Side-chain edits to a minibinder for an Acacia Copia-like domain

The site poses a problem of mixed chemistry. Its helices display greasy side chains among charged and polar ones, and its loops expose backbone groups that a binder must either hydrogen-bond or leave to water. The target is the retrotransposon Copia-like N-terminal domain-containing protein of Acacia crassicarpa, possibly just one domain of it. All structures and binding changes here are computed predictions, not observations.

Target sequence: MAGKSTIDVSTISESLASATTLLKGSSNNNGINQVCSIKLDGTNFLIWQTHVLPIIKGHKLEGFTNGTKVCPPSFIKENDVMKPNPALEDWVAADQLLFGWLLNTMSLEVSSQMVVVSTSTGLWEAAKQIARA

Starting binder, 78 residues: SMLAILERLVEAGDQLTALFIARAIYLEFKDSDPDEDDDENRRRMERIIAEFAPDASPETRERYLEASFDILDLVRAQ

Backbone model:
């Protein structure tokens, strides 16, 4: 598992709810509007990957799948005062947008196994493990 | 099973909504205390359902709520 800091469940839920609105077709949104023509079904990971990766790269989100876009700290120090880090909110919003989009590219049978997964890095690793089984 | 519960949620709405509600319910209740009041648990589930499916009909919201209690039962059986 990528070395993620603890992400608050309520922050994830709020970001996922916002991502849900963007993904469900609000017009003129900042979401991922491209449709993946195939769904991951446990037998087609490599083909699925070749379809979703260009879209992920086009949105500059690949670092969320491979863990290179590291979750920033929850608080930063500014003028000797600890304050919430605004970069965390941006990171979680981007991660959960990708997370929701990727879930929608999976068959229900595959996605039912993803209920326990919190981040796009975790989702990507779980998808790889289904393919190896 | 989670898949069977999700199939019922999808029939009530759509796959994306079903997955997000199921995941939110799982995360809300995975560490739940068995002594928790069912009326309080219902209110927590209704809040989650309203967040993810604000335009759902009363009938659809009821079906989501029923599935949410089934998810709670599944979590507690683990």
């Amino acid at each position: 598992m990528a070395g993620k800091s603890t992400i608050d469940v309520s922050t994830i839920s709020e970001s996922l709810a916002s991502a849900t609105t963007l993904l469900k077709g609000s017009s003129n949104n900042n979401g991922i509007n491209q449709v993946c023509s195939i769904k991951l079904d446990g037998t087609n990971f490599l083909i699925w990957q070749t379809h979703v990766l260009p879209i992920i790269k086009g949105h500059k989100l690949e670092g969320f799948t491979n863990g290179t876009k590291v979750c920033p700290p929850s608080f930063i120090k500014e003028n000797d005062v600890m304050k919430p880090n605004p970069a965390l909110e941006d990171w979680v919003a981007a991660d959960q947008l990708l997370f929701g989009w990727l879930l929608n590219t999976m068959s229900l049978e595959v996605s039912s196994q993803m209920v326990v997964v919190s981040t796009s890095t975790g989702l990507w690793e779980a998808a790889k493990q289904i393919a190896r089984a | 099973s989670m898949l069977a519960i999700l199939e019922r949620l999808v029939e009530a709405g759509d796959q994306l909504t079903a997955l997000f509600i199921a995941r939110a319910i799982y995360l809300e209740f995975k560490d739940s205390d068995p002594d928790e009041d069912d009326d309080e648990n219902r209110r927590r589930m209704e809040r989650i359902i309203a967040e993810f499916a604000p335009d759902a009909s009363p009938e659809t919201r009821e079906r989501y709520l029923e599935a949410s209690f089934d998810i709670l039962d599944l979590v507690r059986a683990q």

The starting design lays helix 1 against target L108 through V115, helix 2 across the middle of the site, and helix 3 against target L16 through T20. Edits always refer to binder residues. Each variant is built on and compared with the reference, the best design so far.

The first variant is V10→E/D14→G/R23→T/L27→F. Binder V10 packs against target L108, while D14 and L27 graze target K24 and V9. Binder R23 lies against target L16, F99 and V115 and hydrogen-bonds to the backbone of V117 and S118. With these edits, predicted binding comes out weaker than for the reference, and the model finds no reliable pose. Threonine is probably too short to replace arginine's hydrogen bonds, but any of the four edits could contribute.

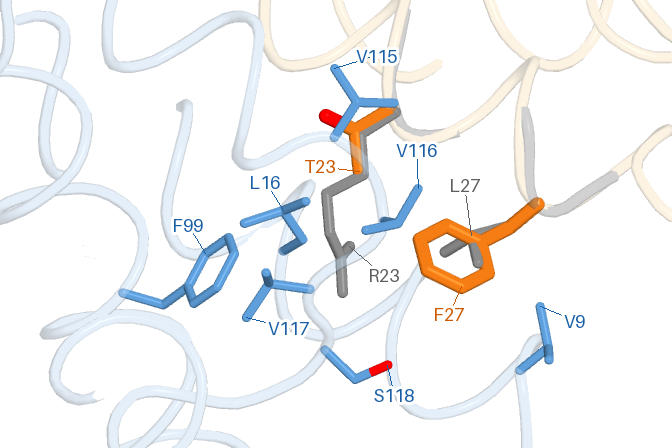
R23→T and L27→F laid onto the reference pose near target V9, L16, F99 and V115 to S118, with old side chains gray, new ones orange and target residues blue. Only one of the repeated predictions is pictured each time, with dashes for its possible hydrogen bonds; the text goes by what most predictions agree on, which may be fewer bonds.

Next comes L3→F/V10→A/D14→T/R23→M. It revisits three of those positions and adds binder L3, which rests on target L108, E109 and S112. Following these edits, the modelled complex shows impaired binding, again without a trustworthy placement. Methionine keeps much of arginine's reach but cannot donate hydrogen bonds, one possible cause among several.

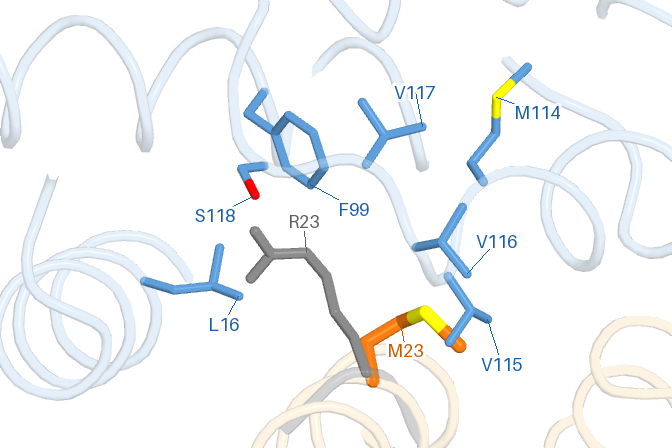
R23→M laid onto the reference pose near target L16, F99 and M114 to S118.

E7→R reverses the charge of a helix 1 residue that only brushes target L108. The edit is predicted to be about binding-neutral, and the reference stays. The arginine does form a salt bridge with target E109, but at the rim of the site, pairing the charges may barely repay the loss of their water.

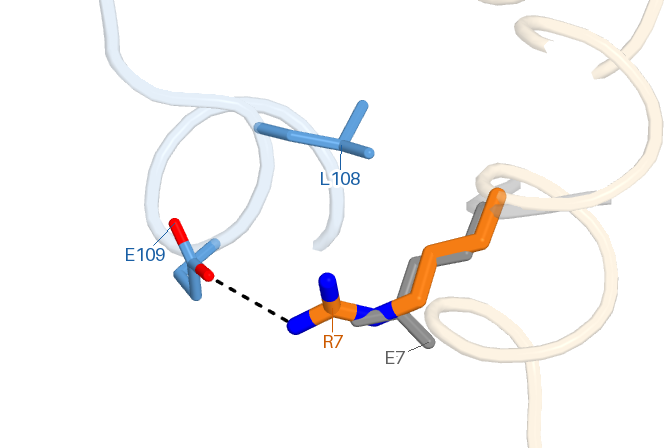
E7→R beside target L108 and E109.

L16→M changes a helix 2 residue that sits against target L23, K24 and N104. With methionine, computed binding comes out about equal to the reference, which is retained. The new side chain touches target L103 and N104, and binder L6 loses contact with target L108. This looks like an even trade between nonpolar side chains of similar size.

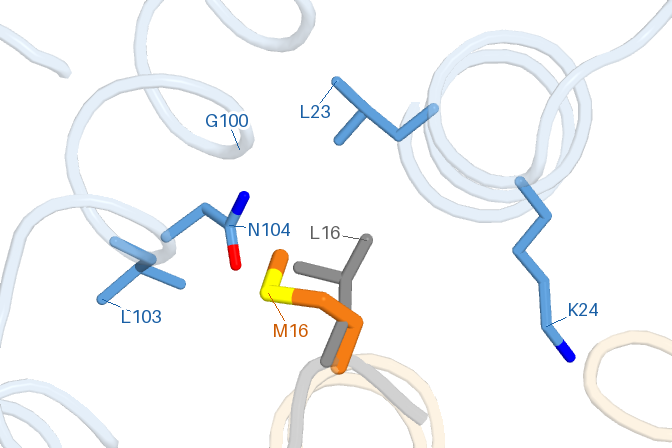
L16→M among target L23, K24, G100, L103 and N104.

L3→K/Q15→Y/F20→N/R23→N alters binder L3 and R23 along with two more helix 2 residues. Binder Q15 hydrogen-bonds to the backbone of target M106 and touches L108, and binder F20 nestles among target L16, T20, G100 and L103. Following these edits, the complex shows impaired binding in the prediction, with no dependable pose. Polar replacements for leucine and phenylalanine plausibly cost hydrophobic packing, though no edit is isolated.

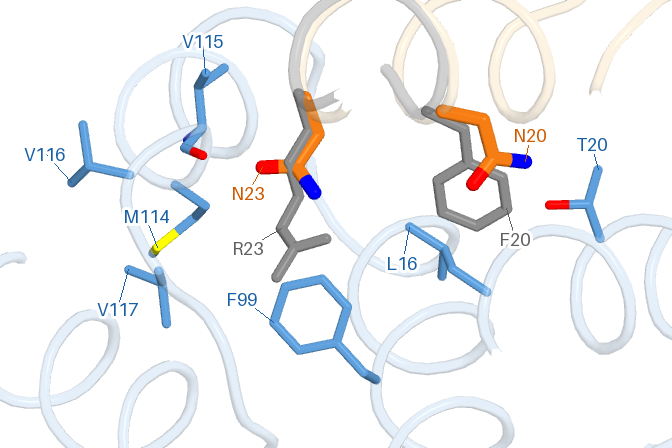
R23→N and F20→N laid onto the reference pose near target L16, T20, F99 and M114 to V117.

E51→L replaces a helix 3 glutamate that leans on target A17. The edit is a predicted gain for binding, and this variant becomes the reference. Leucine covers target S13, E14 and A17. It likely helps both by adding nonpolar contact and by removing a negative charge near target E14.

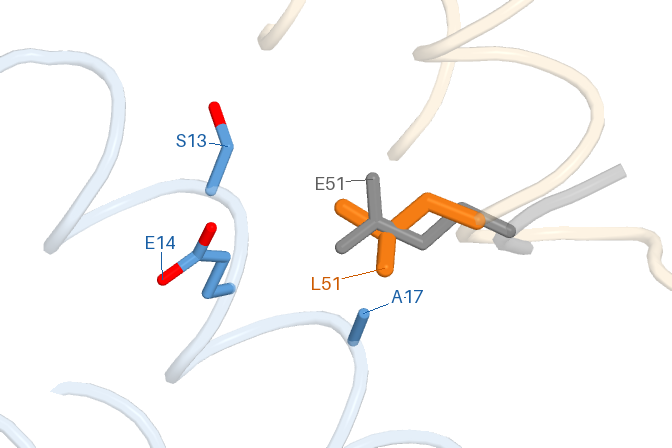
E51→L against target S13, E14 and A17.

E7→R/Q15→E/L16→M/Y26→A combines two earlier edits with changes to binder Q15, the partner of the target M106 backbone, and binder Y26, which lies over target V115 and V116. With this set, predicted binding comes out far stronger than for the reference, and all four edits are carried forward. Binder R7 pairs with target E109, and M16 contacts target L23, K24 and N104. Binder E15 keeps target L108 but gives up the hydrogen bond, while A26 touches only target V115.

Elsewhere, binder M2, L19 and F20 pick up target S112, L103 and L23 respectively, while binder V10 leaves target L108 and L51 leaves target S13. The helices may be settling into a better fit. The edits at 7 and 16 were each neutral on the starting design, which points toward 15, 26 or the combination, without singling out any one.

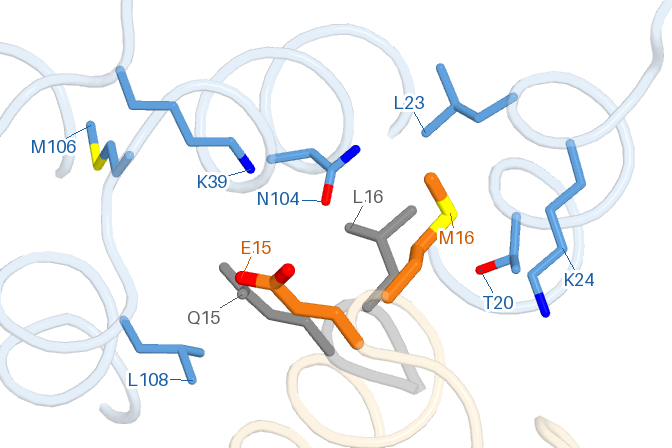
L16→M and Q15→E with target T20, L23, K24, K39, N104, M106 and L108.

The next variant is L3→I/I21→V/L27→D/K30→E. Binder L3 still rests on target L108, E109 and S112, binder L27 now meets target V116, and I21 and K30 have no lasting contact. Following these edits, the modelled complex shows severely impaired binding and cannot be placed with confidence. A carboxylate against valine and a differently branched side chain at position 3 are both plausible causes.

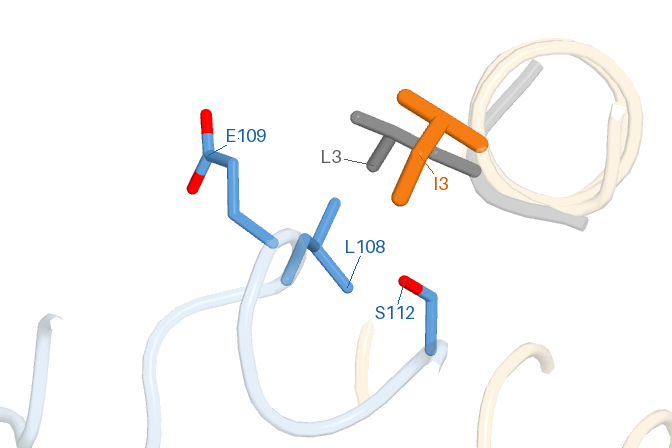
L3→I laid onto the reference pose beside target L108, E109 and S112.

M2→L changes a residue near the start of helix 1 that spans target S112 and V115. It is a predicted loss for binding. Leucine reaches only V115. Although binder V10 regains target L108, binder F20 loses target L23, and R23 loses its hydrogen bonds to target Q96 and the S118 backbone. Methionine's longer, flexible chain may help seat the binder along the whole site.

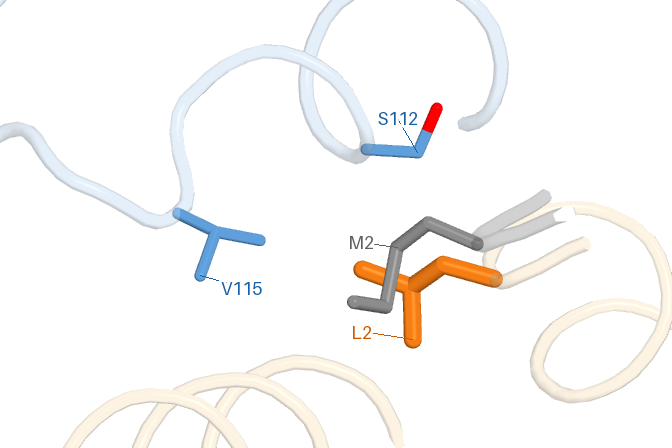
M2→L beside target S112 and V115.

R23→T now appears alone. In the reference, this arginine lies against target L16, F99 and V115 and hydrogen-bonds to Q96 and the backbone of V117 and S118. With threonine, computed binding comes out far weaker than for the reference, and no credible pose remains. The position seems to need both a long stem for packing and hydrogen-bond donors at its tip, which would also fit the earlier variants carrying methionine or asparagine.

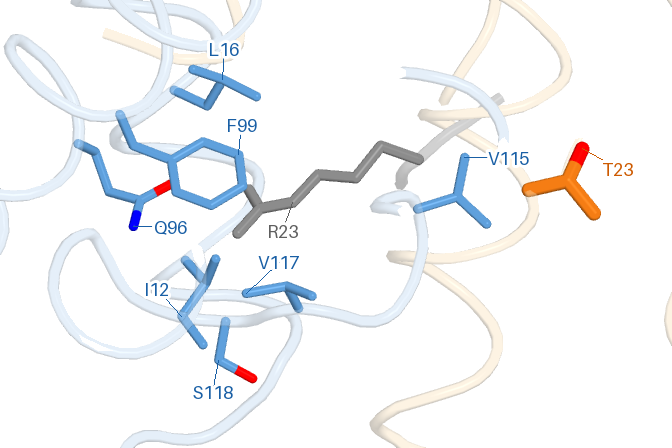
R23→T laid onto the reference pose near target I12, L16, Q96, F99, V115, V117 and S118.

M16→F puts a ring where methionine contacts target L23, K24 and N104. Following the edit, the complex is predicted to show greatly impaired binding. Phenylalanine touches target T20, K24 and N104 but not L23, which binder F20 also loses, while binder V10 regains target L108. Since leucine and methionine performed alike here, the space probably suits an aliphatic chain better than a broad, rigid ring.

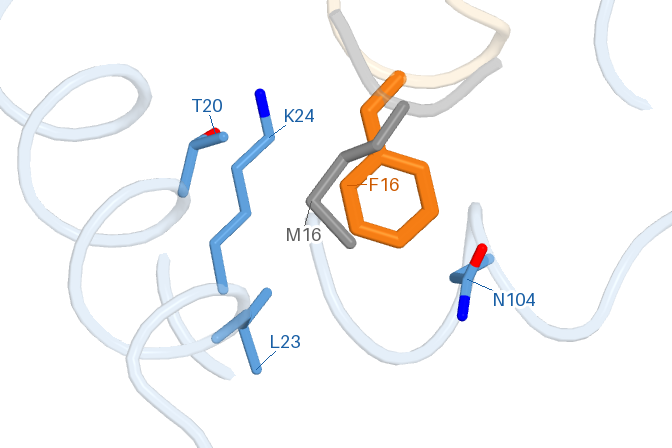
M16→F among target T20, L23, K24 and N104.

E15→P alters the beginning of helix 2, where glutamate touches target L108. The edit is a large predicted loss for binding, leaving the pose undetermined. Proline removes the charge and a backbone NH and restricts the chain's geometry. Any of these might matter, and the lone L108 contact does not account for so large a change.

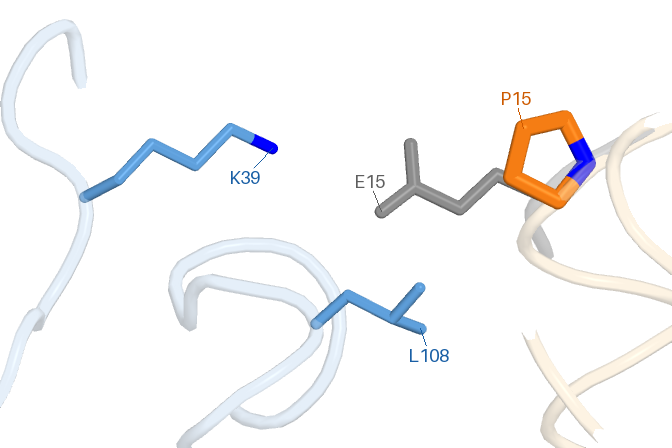
E15→P near target K39 and L108.

L3→M swaps the helix 1 leucine that covers target L108, E109 and S112. With methionine, modelled binding comes out far weaker than for the reference. Only the E109 contact survives, and binder E15 also slips off target L108. Leucine's forked end appears to fit this patch in a way that hydrophobicity alone cannot supply.

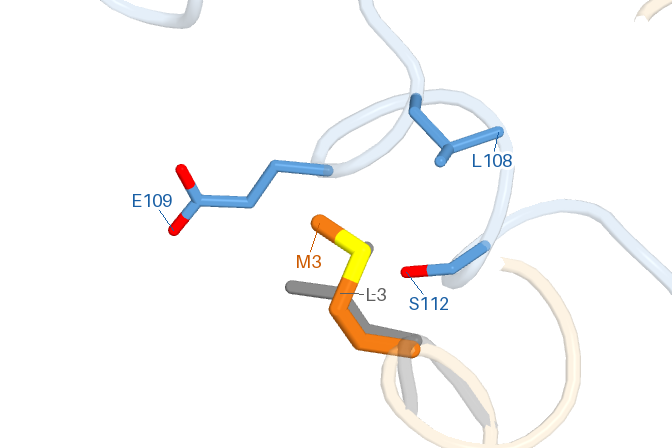
L3→M beside target L108, E109 and S112.

M16→G/A26→F/F52→N/I71→M spans three helices. Binder M16 meets target L23, K24 and N104, binder A26 meets target V115, and binder F52 meets target L16 and A17. Binder I71, in helix 4, makes no regular contact. Following these edits, the predicted complex shows much impaired binding, and the pose moves. Binder G16 and M71 hold no stable contact, N52 skims target T20, T21 and K24, and F26 covers target V115 and V116. Binder F20 trades target L16 and G100 for K24. Lost packing at 16 and 52, or added bulk at 26, could drive the shift.

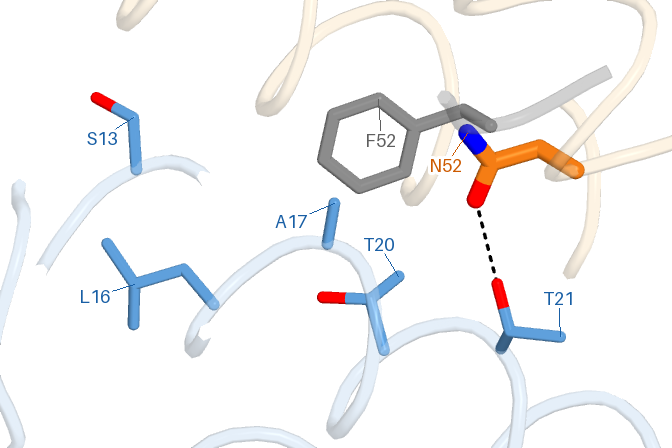
F52→N near target S13, L16, A17, T20 and T21.

L51→K puts a positive charge where leucine rests against target E14. It is a loss for binding in the model, even though lysine forms a salt bridge with target E14 and touches A17, and binder V10 regains target L108. Leucine has now outperformed both glutamate and lysine, suggesting that nonpolar cover is worth more here than either charge.

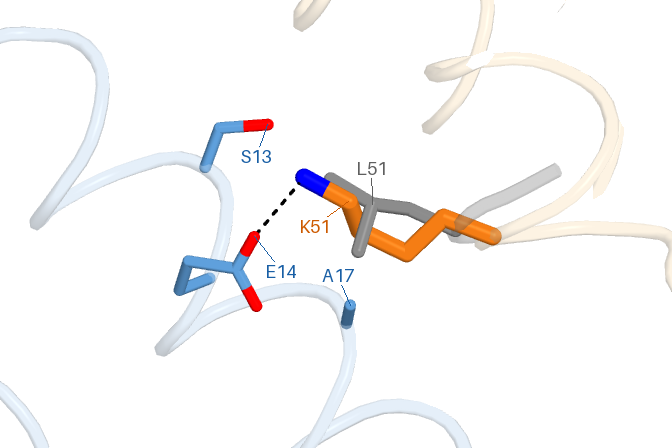
L51→K against target S13, E14 and A17.

E15→L offers a hydrophobic side chain in place of the glutamate touching target L108. With leucine, predicted binding comes out far weaker than for the reference, and no convincing pose emerges. Together with the proline result, this suggests a need for polarity, as glutamine and glutamate provide. Attraction to nearby target K39 is conceivable, but the contacts do not establish it.

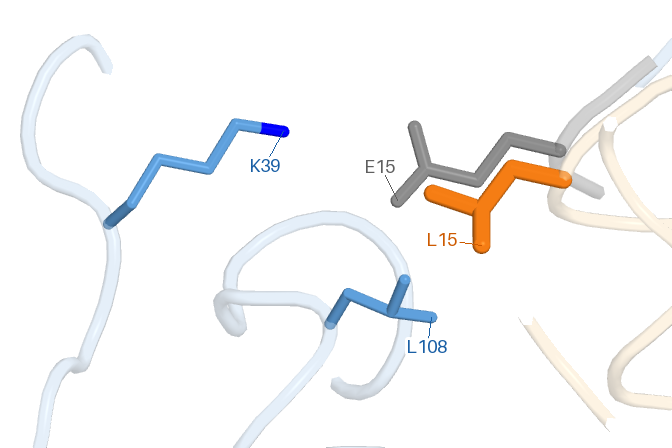
E15→L near target K39 and L108.

In D14→N/L19→I/A26→G/L51→Y, all four original residues meet the target. Binder D14 forms a salt bridge with target K24, binder L19 packs against target L103 and S111, and binder A26 and L51 touch target V115 and E14 respectively. Following these edits, the computed complex shows sharply impaired binding and an uncertain pose. The missing charge and a glycine that may loosen helix 2 are candidate causes, but the effects cannot be separated.

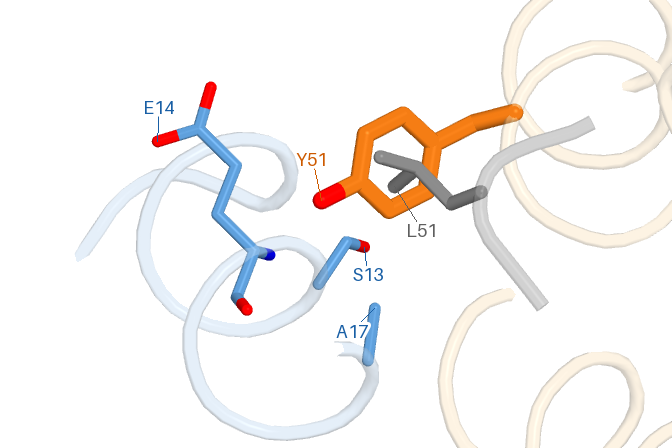
L51→Y laid onto the reference pose beside target S13, E14 and A17.

L19→R brings a long, charged side chain to the helix 2 position facing target L103 and S111. The edit is a large predicted gain for binding, and the variant becomes the reference. The arginine packs along target L103, N104, L108 and S111 and hydrogen-bonds to S111 and the backbone of L103 and M106. Binder L6, V10 and F20 add contacts with target S111, L108 and N104 respectively. Arginine probably preserves leucine's packing while satisfying carbonyls at the end of a target helix. That seems to outweigh the like charge of target K39 close by, and the loss of binder R7's salt bridge and binder E15's contact with target L108.

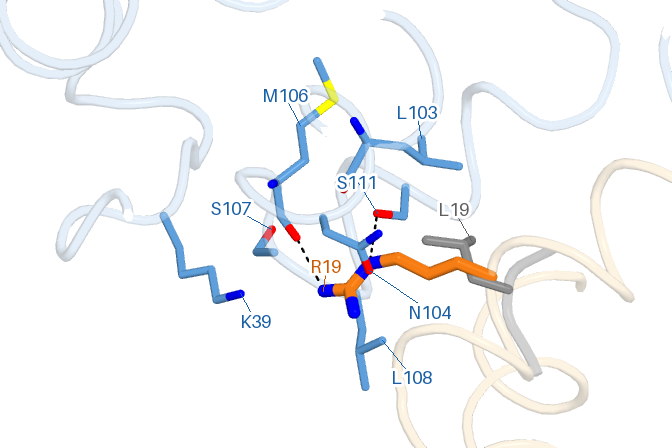
L19→R among target K39, L103, N104, M106, S107, L108 and S111.

F20→W enlarges the ring now surrounded by target L16, T20, L23, G100, L103 and N104. With tryptophan, modelled binding comes out far weaker than for the reference, and the binder has no well-defined placement. The hollow over target G100 likely accommodates phenylalanine with little room for a fused second ring.

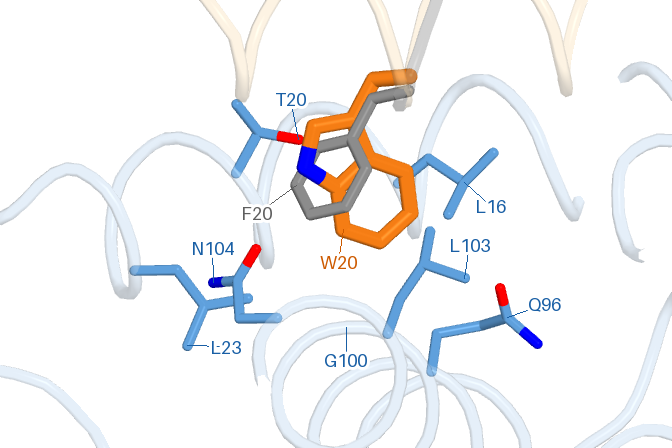
F20→W laid onto the reference pose among target L16, T20, L23, Q96, G100, L103 and N104.

The best design overall carries E7→R/Q15→E/L16→M/L19→R/Y26→A/E51→L. It is predicted to bind far better than the starting design, with a confidently modelled interface.

Final binder: SMLAILRRLVEAGDEMTARFIARAIALEFKDSDPDEDDDENRRRMERIIALFAPDASPETRERYLEASFDILDLVRAQ

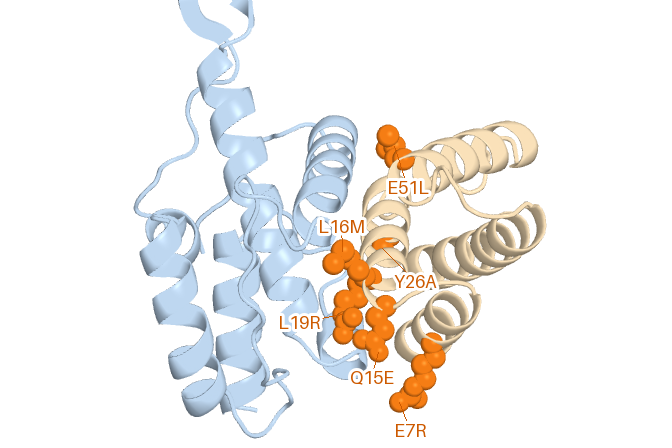
The whole final complex, with the target pale blue, the binder pale orange and side chains that differ from the start as orange spheres.

The predictions favor an interface centered on binder helix 2, with two arginines that combine packing with hydrogen bonds to the target backbone. Binder R19 reaches the backbone of target L103 and M106, and binder R23 that of target V117 and S118. Between them, position 20 prefers phenylalanine in the hollow at target G100. Position 16 takes methionine or leucine beside target L23 and K24, and position 15 does best kept polar. Alanine at 26 belongs to the favored combination, though its own contribution is untested.

On the flanks, the predictions favor methionine at binder position 2, over target S112 and V115, and leucine at 3, over target L108, E109 and S112. They also favor leucine at 51, against target E14 and A17, beside the retained binder F52. They argue against larger rings at 16 and 20, a short side chain at 23, leucine or proline at 15, interchanging leucine and methionine at 2 and 3, and giving up nonpolar cover at 51 for a salt bridge.